# Fitting a two-helix minibinder to a bacterial DNA recombinase

This site on a bacterial DNA recombinase posed a problem of mixed chemistry. Its helices presented leucine, isoleucine, methionine and phenylalanine side chains, interspersed with charged residues and bordered by polar loops. A binder had to cover the greasy surface without leaving polar groups buried and unpaired.

Target sequence: MEHGSSYCDSPTVQETELQEAVVKAINMALGGKDDMLVALEQNIASVLALEDENSMESINTKLEELQKELLKRANAKKDYNDLADEIDRLRELKQNAMAENAEREGLKQRIAEMQEFLAEQTEQIEEYDEYLVRRMVEKVTVYEKKFSVEFKSGTSVDVEI

Starting binder, 63 residues long: PTAYELILMSVQAVKRYIKLLFMLQQFTGQAGPETSRRWRRNLDLFSEMERSLIRKVEAERAQ

Modelled complex:
């Protein structure tokens, strides 16, 4: 064998049917980009939607107000421990929110760059090519009503008969 | 699955798609040296993102 993949060695009549199924499987896998990207966008959007209650502007406004009140209490020689504790809590919240936002923006940017890159790439094949199939396909399993094609990339596609 | 788990699964799907398309592009000979470097760079970046997401998911599960 010239490759490490398992292939079905069918009679000539079934060979044509198998080859057509493999070409279809390759094109189905290459055409799955849109569904994959939609799922990715939706999953990222669900994470980003959690930010409304902890907006940086709201936190900064509250910090400014509390710092002014703390100064008033300190100048009047009144206890300000409750304000200092709340200021500390809000500063920690802000720092954590800034770190999470930076991480999420980095993820969003990398995904946007990948989406642009993939949009530049449109491929499909028209004919069965033995060398291409050996390069891309790990295994083909024949079932009663379908062919299951597993690619070396890890993707699997079923082609119904 | 948690939000980070769903994102990780999506990143892994994109990574598999990049590998598949790269295999095709290298076979057709249409990819010049610059295009091949872009493919490898993008695959490396997604692998790094995958590793980062795995750490996040593991940290969530440890809590």
């Amino acid at each position: 064998m010239e490759h490490g993949s398992s292939y079905c060695d069918s009679p000539t009549v079934q060979e044509t049917e198998l080859q057509e199924a493999v070409v279809k499987a390759i094109n189905m896998a290459l055409g799955g980009k849109d569904d994959m990207l939609v799922a990715l966008e939706q999953n990222i959007a669900s994470v980003l939607a959690l930010e409304d209650e902890n907006s940086m502007e709201s936190i900064n406004t509250k910090l400014e107000e509390l710092q002014k009140e703390l100064l008033k209490r300190a100048n009047a020689k009144k206890d300000y421990n409750d304000l200092a504790d709340e200021i500390d809590r809000l500063r920690e919240l802000k720092q954590n929110a800034m770190a999470e936002n930076a991480e999420r923006e980095g993820l969003k940017q990398r995904i946007a760059e990948m989406q642009e890159f993939l949009a530049e790439q449109t491929e499909q094949i028209e004919e069965y090519d033995e060398y291409l199939v050996r390069r891309m396909v790990e295994k083909v399993t024949v079932y009663e009503k379908k062919f299951s094609v597993e690619f070396k990339s890890g993707t699997s596609v079923d082609v119904e008969i | 699955p948690t939000a980070y788990e769903l994102i990780l699964m999506s990143v892994q799907a994109v990574k598999r798609y990049i590998k598949l398309l790269f295999m095709l592009q290298q076979f057709t000979g249409q990819a010049g040296p610059e295009t091949s470097r872009r493919w490898r760079r993008n695959l490396d970046l997604f692998s790094e993102m995958e590793r980062s997401l795995i750490r996040k998911v593991e940290a969530e599960r440890a809590q």

All structures and binding outcomes described here came from computational prediction, and none was measured. Each trial mutated the working design, meaning the best binder up to that point, and was compared with it.

## The first helix and the rim of the site

For the variant with tyrosine in place of Arg16 and leucine in place of Phe27, predicted binding strength shrank. Both positions lay in the binder's first helix. Tyr16 kept the arginine's packing against target Ser153 and Gly154 and added backbone hydrogen bonds with Ser153 and Thr155. Leu27 stayed against target Tyr131, Leu132 and Arg135 but exchanged Asp129 for Met136. Neither mutation could be blamed alone, but extra hydrogen bonds evidently did not guarantee a gain. Both were dropped.

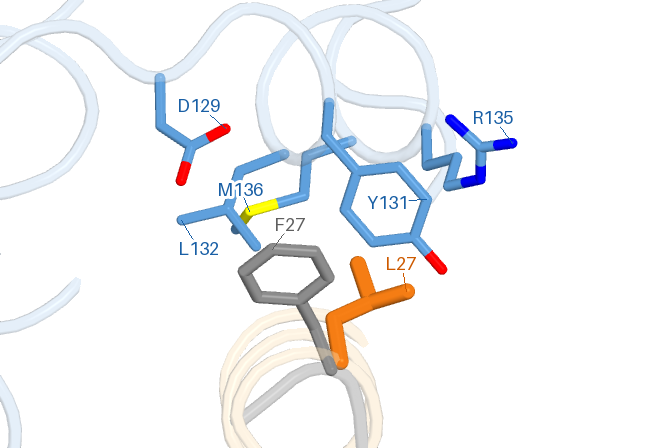
Leucine (orange) in place of binder Phe27 (gray), with target Asp129, Tyr131, Leu132, Arg135 and Met136 in blue. The close-ups each come from a single predicted structure, whose polar contacts are dashed; a bond that most other predictions lack is treated as absent in the text.

Had the binder taken on leucine in place of Arg16 and alanine in place of Lys56, the predicted result would have been a loss of binding. Leu16 touched target Gly154 but no longer Ser153. In the binder's second helix, Ala56 gave up a salt bridge to target Glu103 and found no steady partner. Either loss might have contributed, and the working design stayed as it was.

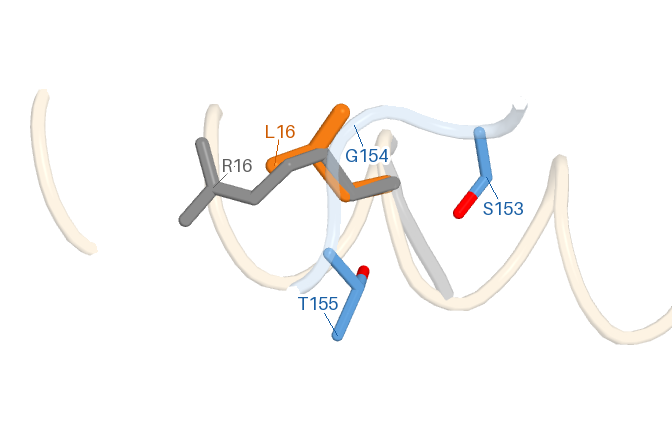
Leucine in place of binder Arg16, beside target Ser153, Gly154 and Thr155.

Phenylalanine in place of Tyr17 weakened modelled binding. The ring, midway along the first helix, still lay against target Leu30, Lys33, Met36 and Leu118, but without a hydroxyl it made no hydrogen bond to the backbone of Leu30. That bond may have mattered in this particular design, although binder Leu21 also shifted its contacts, leaving target Gln121 and reaching Leu30. Tyrosine was retained.

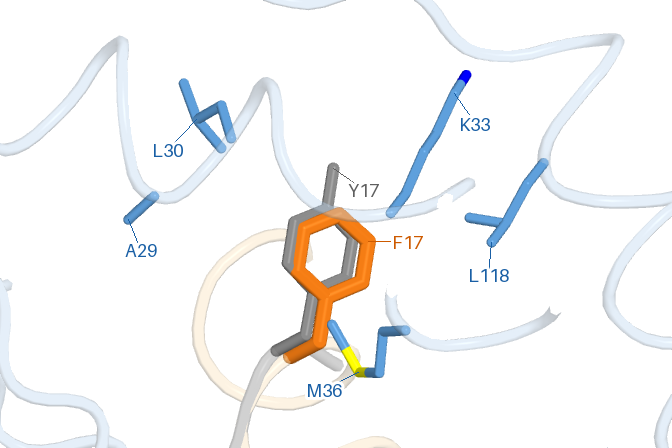
Phenylalanine in place of binder Tyr17, among target Ala29, Leu30, Lys33, Met36 and Leu118.

## Where the binder met the target's helices

The computed outcome of methionine in place of Leu45 and leucine in place of Phe46 was a gain in binding. On the second helix, Leu45 had only grazed target Arg110, whereas the longer, flexible methionine lay against Leu107, Arg110, Ile111 and Met114. Leu46 kept the phenylalanine's contact with target Met114. The methionine's new contacts made a tempting explanation, but a better fit of the smaller residue at 46 was also possible. Both mutations entered the working design.

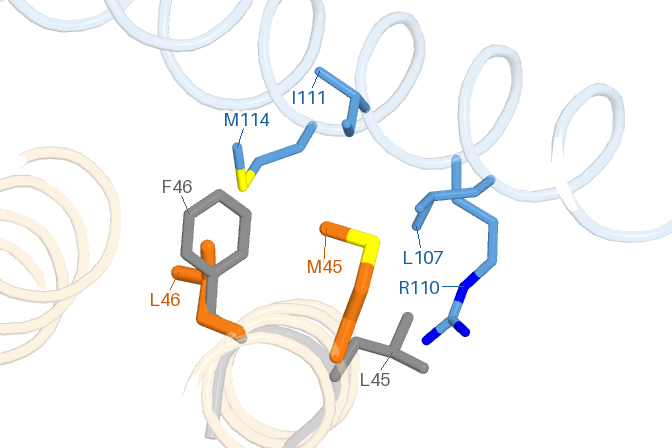
Methionine in place of binder Leu45 and leucine in place of Phe46, near target Leu107, Arg110, Ile111 and Met114, with the old binder laid onto the new pose.

The variant with glycine in place of Phe27, phenylalanine in place of Trp39 and leucine in place of Met45 was predicted to be affinity-enhancing. Gly27 surrendered the ring's packing against target Asp129, Tyr131 and Leu132, while binder Thr28 picked up Leu132. Phe39, on the second helix, kept target Phe117 and Gln121 but lost Leu118, and Leu45 retained only target Arg110. These thinner contacts did not explain the gain, though less bulk may have let the helices settle better. All three mutations were carried forward, returning position 45 to its original leucine.

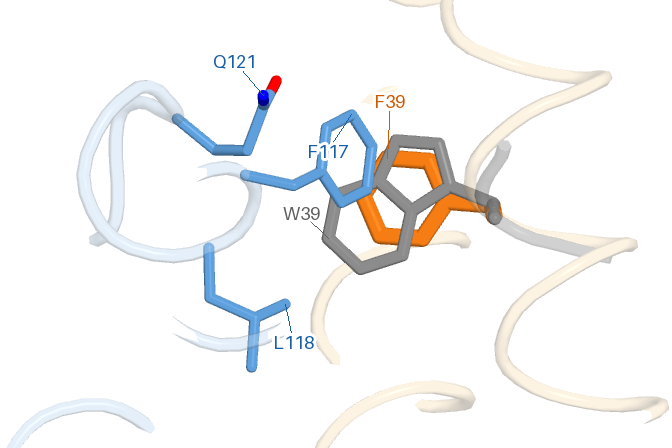
Phenylalanine in place of binder Trp39, with target Phe117, Leu118 and Gln121.

With alanine in place of Ile7, modelled engagement with the target intensified. Near the start of the first helix, isoleucine had touched target Asn43, Ile44 and Val47, while alanine reached only Asn43. However, binder Tyr4 now met target Leu50 and Glu51, and binder Met49 met target Ile44. A small, helix-favoring residue probably allowed its neighbors closer to this target helix. Ala7 joined the working design.

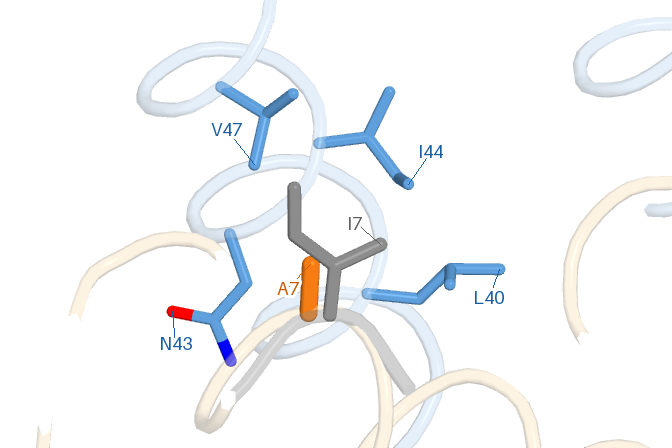
Alanine in place of binder Ile7, facing target Leu40, Asn43, Ile44 and Val47.

## The charged and polar borders

For the variant with arginine in place of Lys56, predicted binding strength held about steady. In the working design, this second-helix lysine now paired with target Glu51, and arginine formed the same salt bridge. The two positive side chains appeared interchangeable, and lysine stayed.

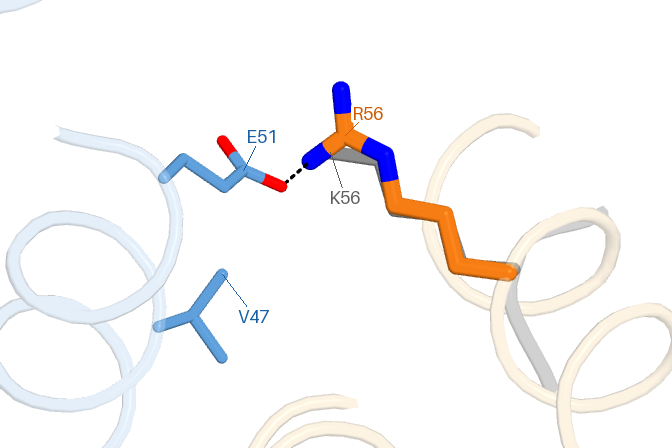
Arginine in place of binder Lys56, near target Val47 and Glu51.

Had the binder taken on aspartate in place of Leu45, the expected result would have been no real change in binding. Packing against target Arg110 became a salt bridge, while binder Val14 lost target Met114 and binder Met49 lost target Ile44. Charged groups must shed water to pair, which may be why the bridge brought no net benefit. The mutation was not kept.

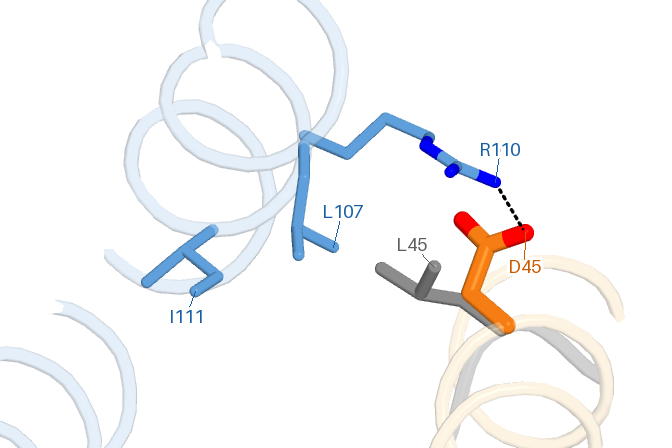
Aspartate in place of binder Leu45, with target Leu107, Arg110 and Ile111.

Leucine in place of Arg16, together with tyrosine in place of Gln30, left predicted binding essentially unchanged. Leu16 drew back from target Ser153 and Gly154. Tyr30, in the loop between the binder's helices, rested on target Thr122, which glutamine had scarcely reached. The effects might have cancelled or both been small, and neither mutation was adopted.

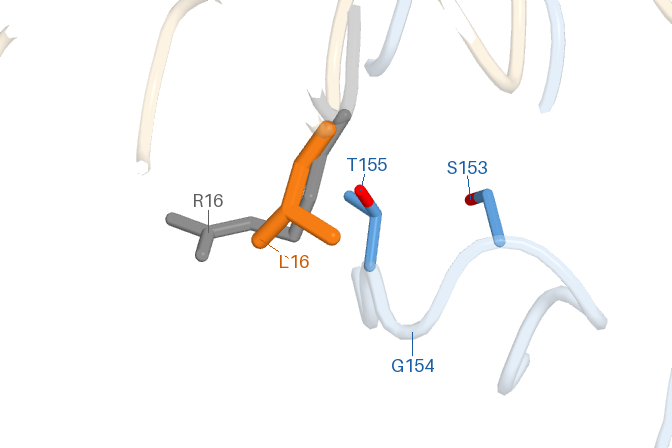
Leucine in place of binder Arg16, near target Ser153, Gly154 and Thr155.

The computed outcome of isoleucine in place of Asn42 and phenylalanine in place of Leu45 was no real change in binding. Ile42 added target Phe117 to the existing contact with Met114, and Phe45 spread from target Arg110 onto Leu107 and Ile111. More hydrophobic contact along the second helix was apparently not enough, and the working design stood.

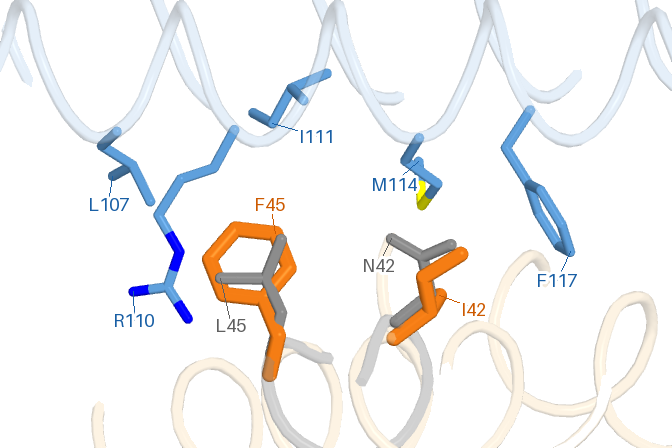
Isoleucine in place of binder Asn42 and phenylalanine in place of Leu45, along target Leu107, Arg110, Ile111, Met114 and Phe117.

## The central face of the first helix

The variant with valine in place of Tyr17 was predicted to be affinity-preserving. Valine kept target Leu30, Lys33 and Met36 but lost Leu118 and the tyrosine's hydrogen bond, which in this working design went to target Glu123. New contacts, including binder Val11 with target Leu40 and binder Leu21 with target Lys33, may have compensated. Given the earlier phenylalanine result, any value of the hydroxyl seemed to depend on its surroundings. Tyr17 remained.

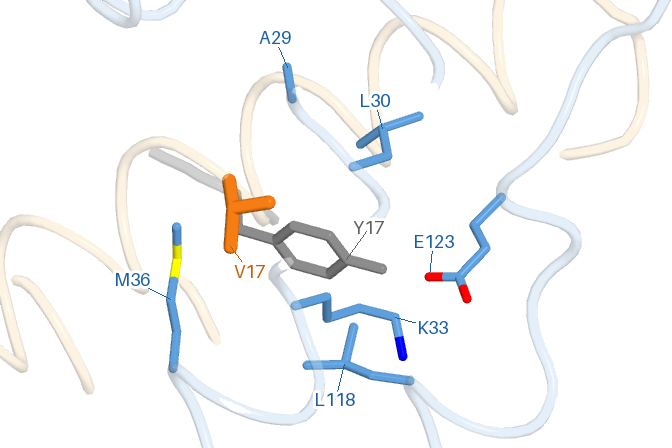
Valine in place of binder Tyr17, among target Leu30, Lys33, Met36, Leu118 and Glu123.

With leucine in place of Met23, modelled engagement remained steady. Leucine held on to target Met136 and Lys152 and let go of Ser153, suggesting that either nonpolar side chain could cover this patch. Methionine was kept.

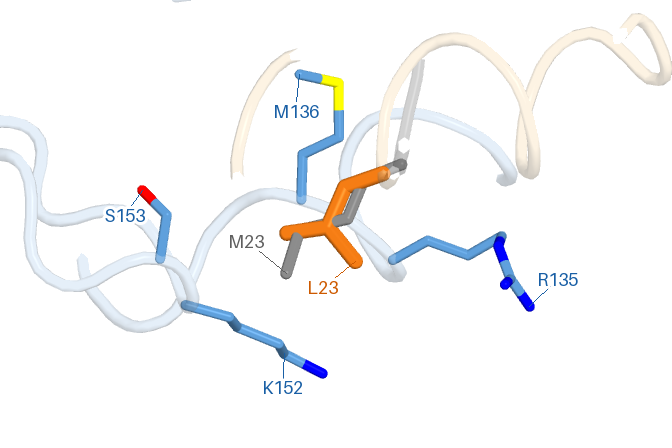
Leucine in place of binder Met23, beside target Arg135, Met136, Lys152 and Ser153.

## The flanks of the interface

For the variant with asparagine in place of Leu45, predicted binding strength persisted. Asparagine lay against target Arg110 as leucine had, while binder Tyr17 regained its hydrogen bond to the backbone of target Leu30. Position 45 seemed to accept polar and nonpolar residues alike, and leucine stayed.

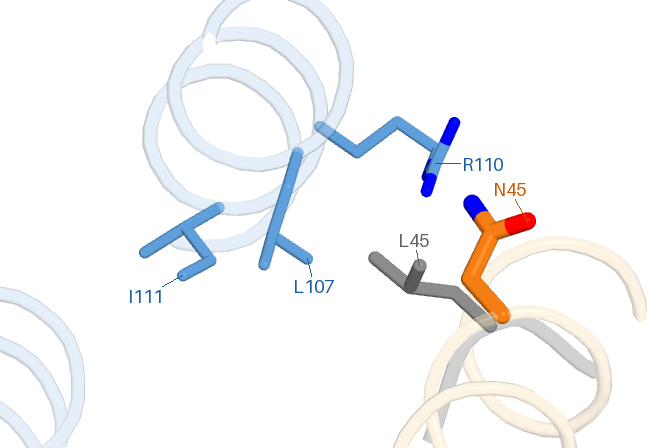
Asparagine in place of binder Leu45, with target Leu107, Arg110 and Ile111.

Had the binder taken on leucine in place of Met23, isoleucine in place of Thr35 and serine in place of Lys56, computed binding would have been much the same. Leu23 kept only target Met136, Ile35 touched target Phe117 as threonine had, and Ser56 lost the salt bridge to target Glu51. Unless the other mutations masked a cost, that bridge contributed little. None was carried forward.

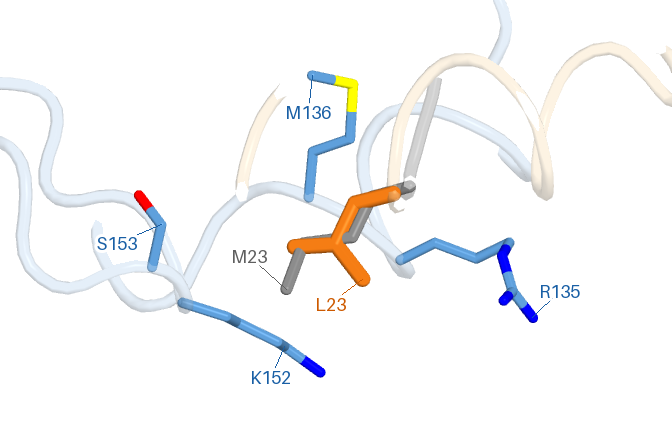
Leucine in place of binder Met23, near target Arg135, Met136, Lys152 and Ser153.

Glycine in place of Arg41 left predicted binding about the same. The second-helix arginine had sat near the like charge of target Arg110, whereas glycine made no lasting contact. The repulsion may have been weak, or its relief offset by glycine's poor fit to helices. Arginine was retained.

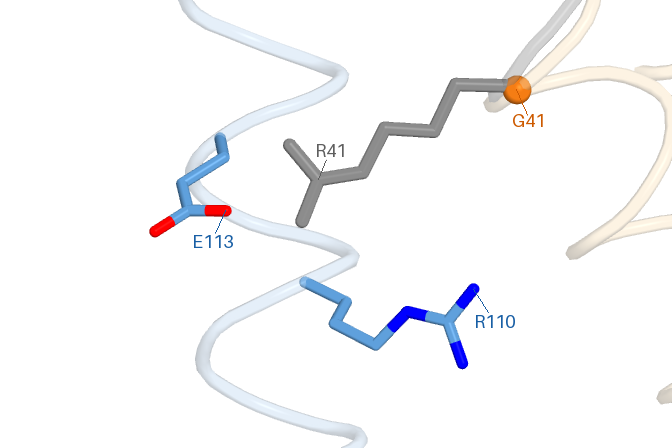
Glycine in place of binder Arg41, opposite target Arg110 and Glu113.

The modelled outcome of histidine in place of Tyr4 was no real change in binding. At the start of the first helix, histidine preserved the contact with target Val47 and the hydrogen bond to Glu51, but lost packing against Leu50 and Glu51. A smaller polar ring apparently sufficed, but the working design kept tyrosine.

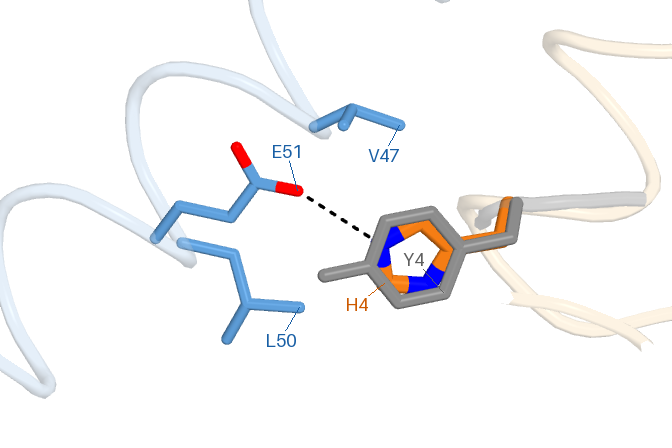
Histidine in place of binder Tyr4, with target Val47, Leu50 and Glu51.

## The whole interface

The best design carried alanine in place of Ile7, glycine in place of Phe27, phenylalanine in place of Trp39 and leucine in place of Phe46. It was predicted to bind far better than the start, and its interface was modelled with confidence.

Final sequence: PTAYELALMSVQAVKRYIKLLFMLQQGTGQAGPETSRRFRRNLDLLSEMERSLIRKVEAERAQ

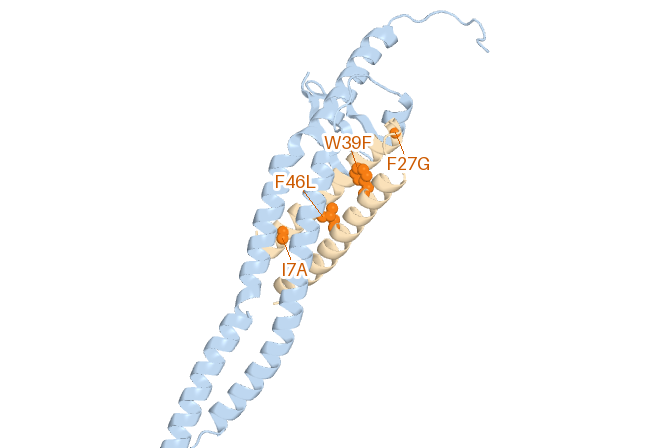
The final complex, with the target in pale blue, the binder in pale orange and side chains that differ from the start as orange spheres.

The predictions favored a largely hydrophobic stripe on the first helix. Binder Val14, Tyr17, Ile18, Leu20, Leu21, Met23 and Leu24 covered a surface including target Leu30, Met36, Met114, Leu118 and Met136. Around it, binder Tyr4, Ser10 and Gln26 hydrogen-bonded to target Glu51, Asn43 and Arg135 respectively, and binder Arg38 paired with target Glu120. Most of these positions were never varied, so their importance was inferred from the structure.

The predictions also favored modest bulk: alanine at binder position 7, glycine at 27, phenylalanine at 39 against target Phe117, and leucine at 46 against target Met114. Only the alanine was tested alone. Binder position 4 accepted either polar ring, 17 tyrosine or valine, 23 methionine or leucine, and 45 a wide range of side chains.

In the starting design, the predictions argued against phenylalanine at 17 and against replacing Arg16 alongside leucine at 27 or alanine at 56. Overall, they favored a well-covered hydrophobic center with smaller side chains around it, and gave no reliable reward for simply adding contacts at the edges.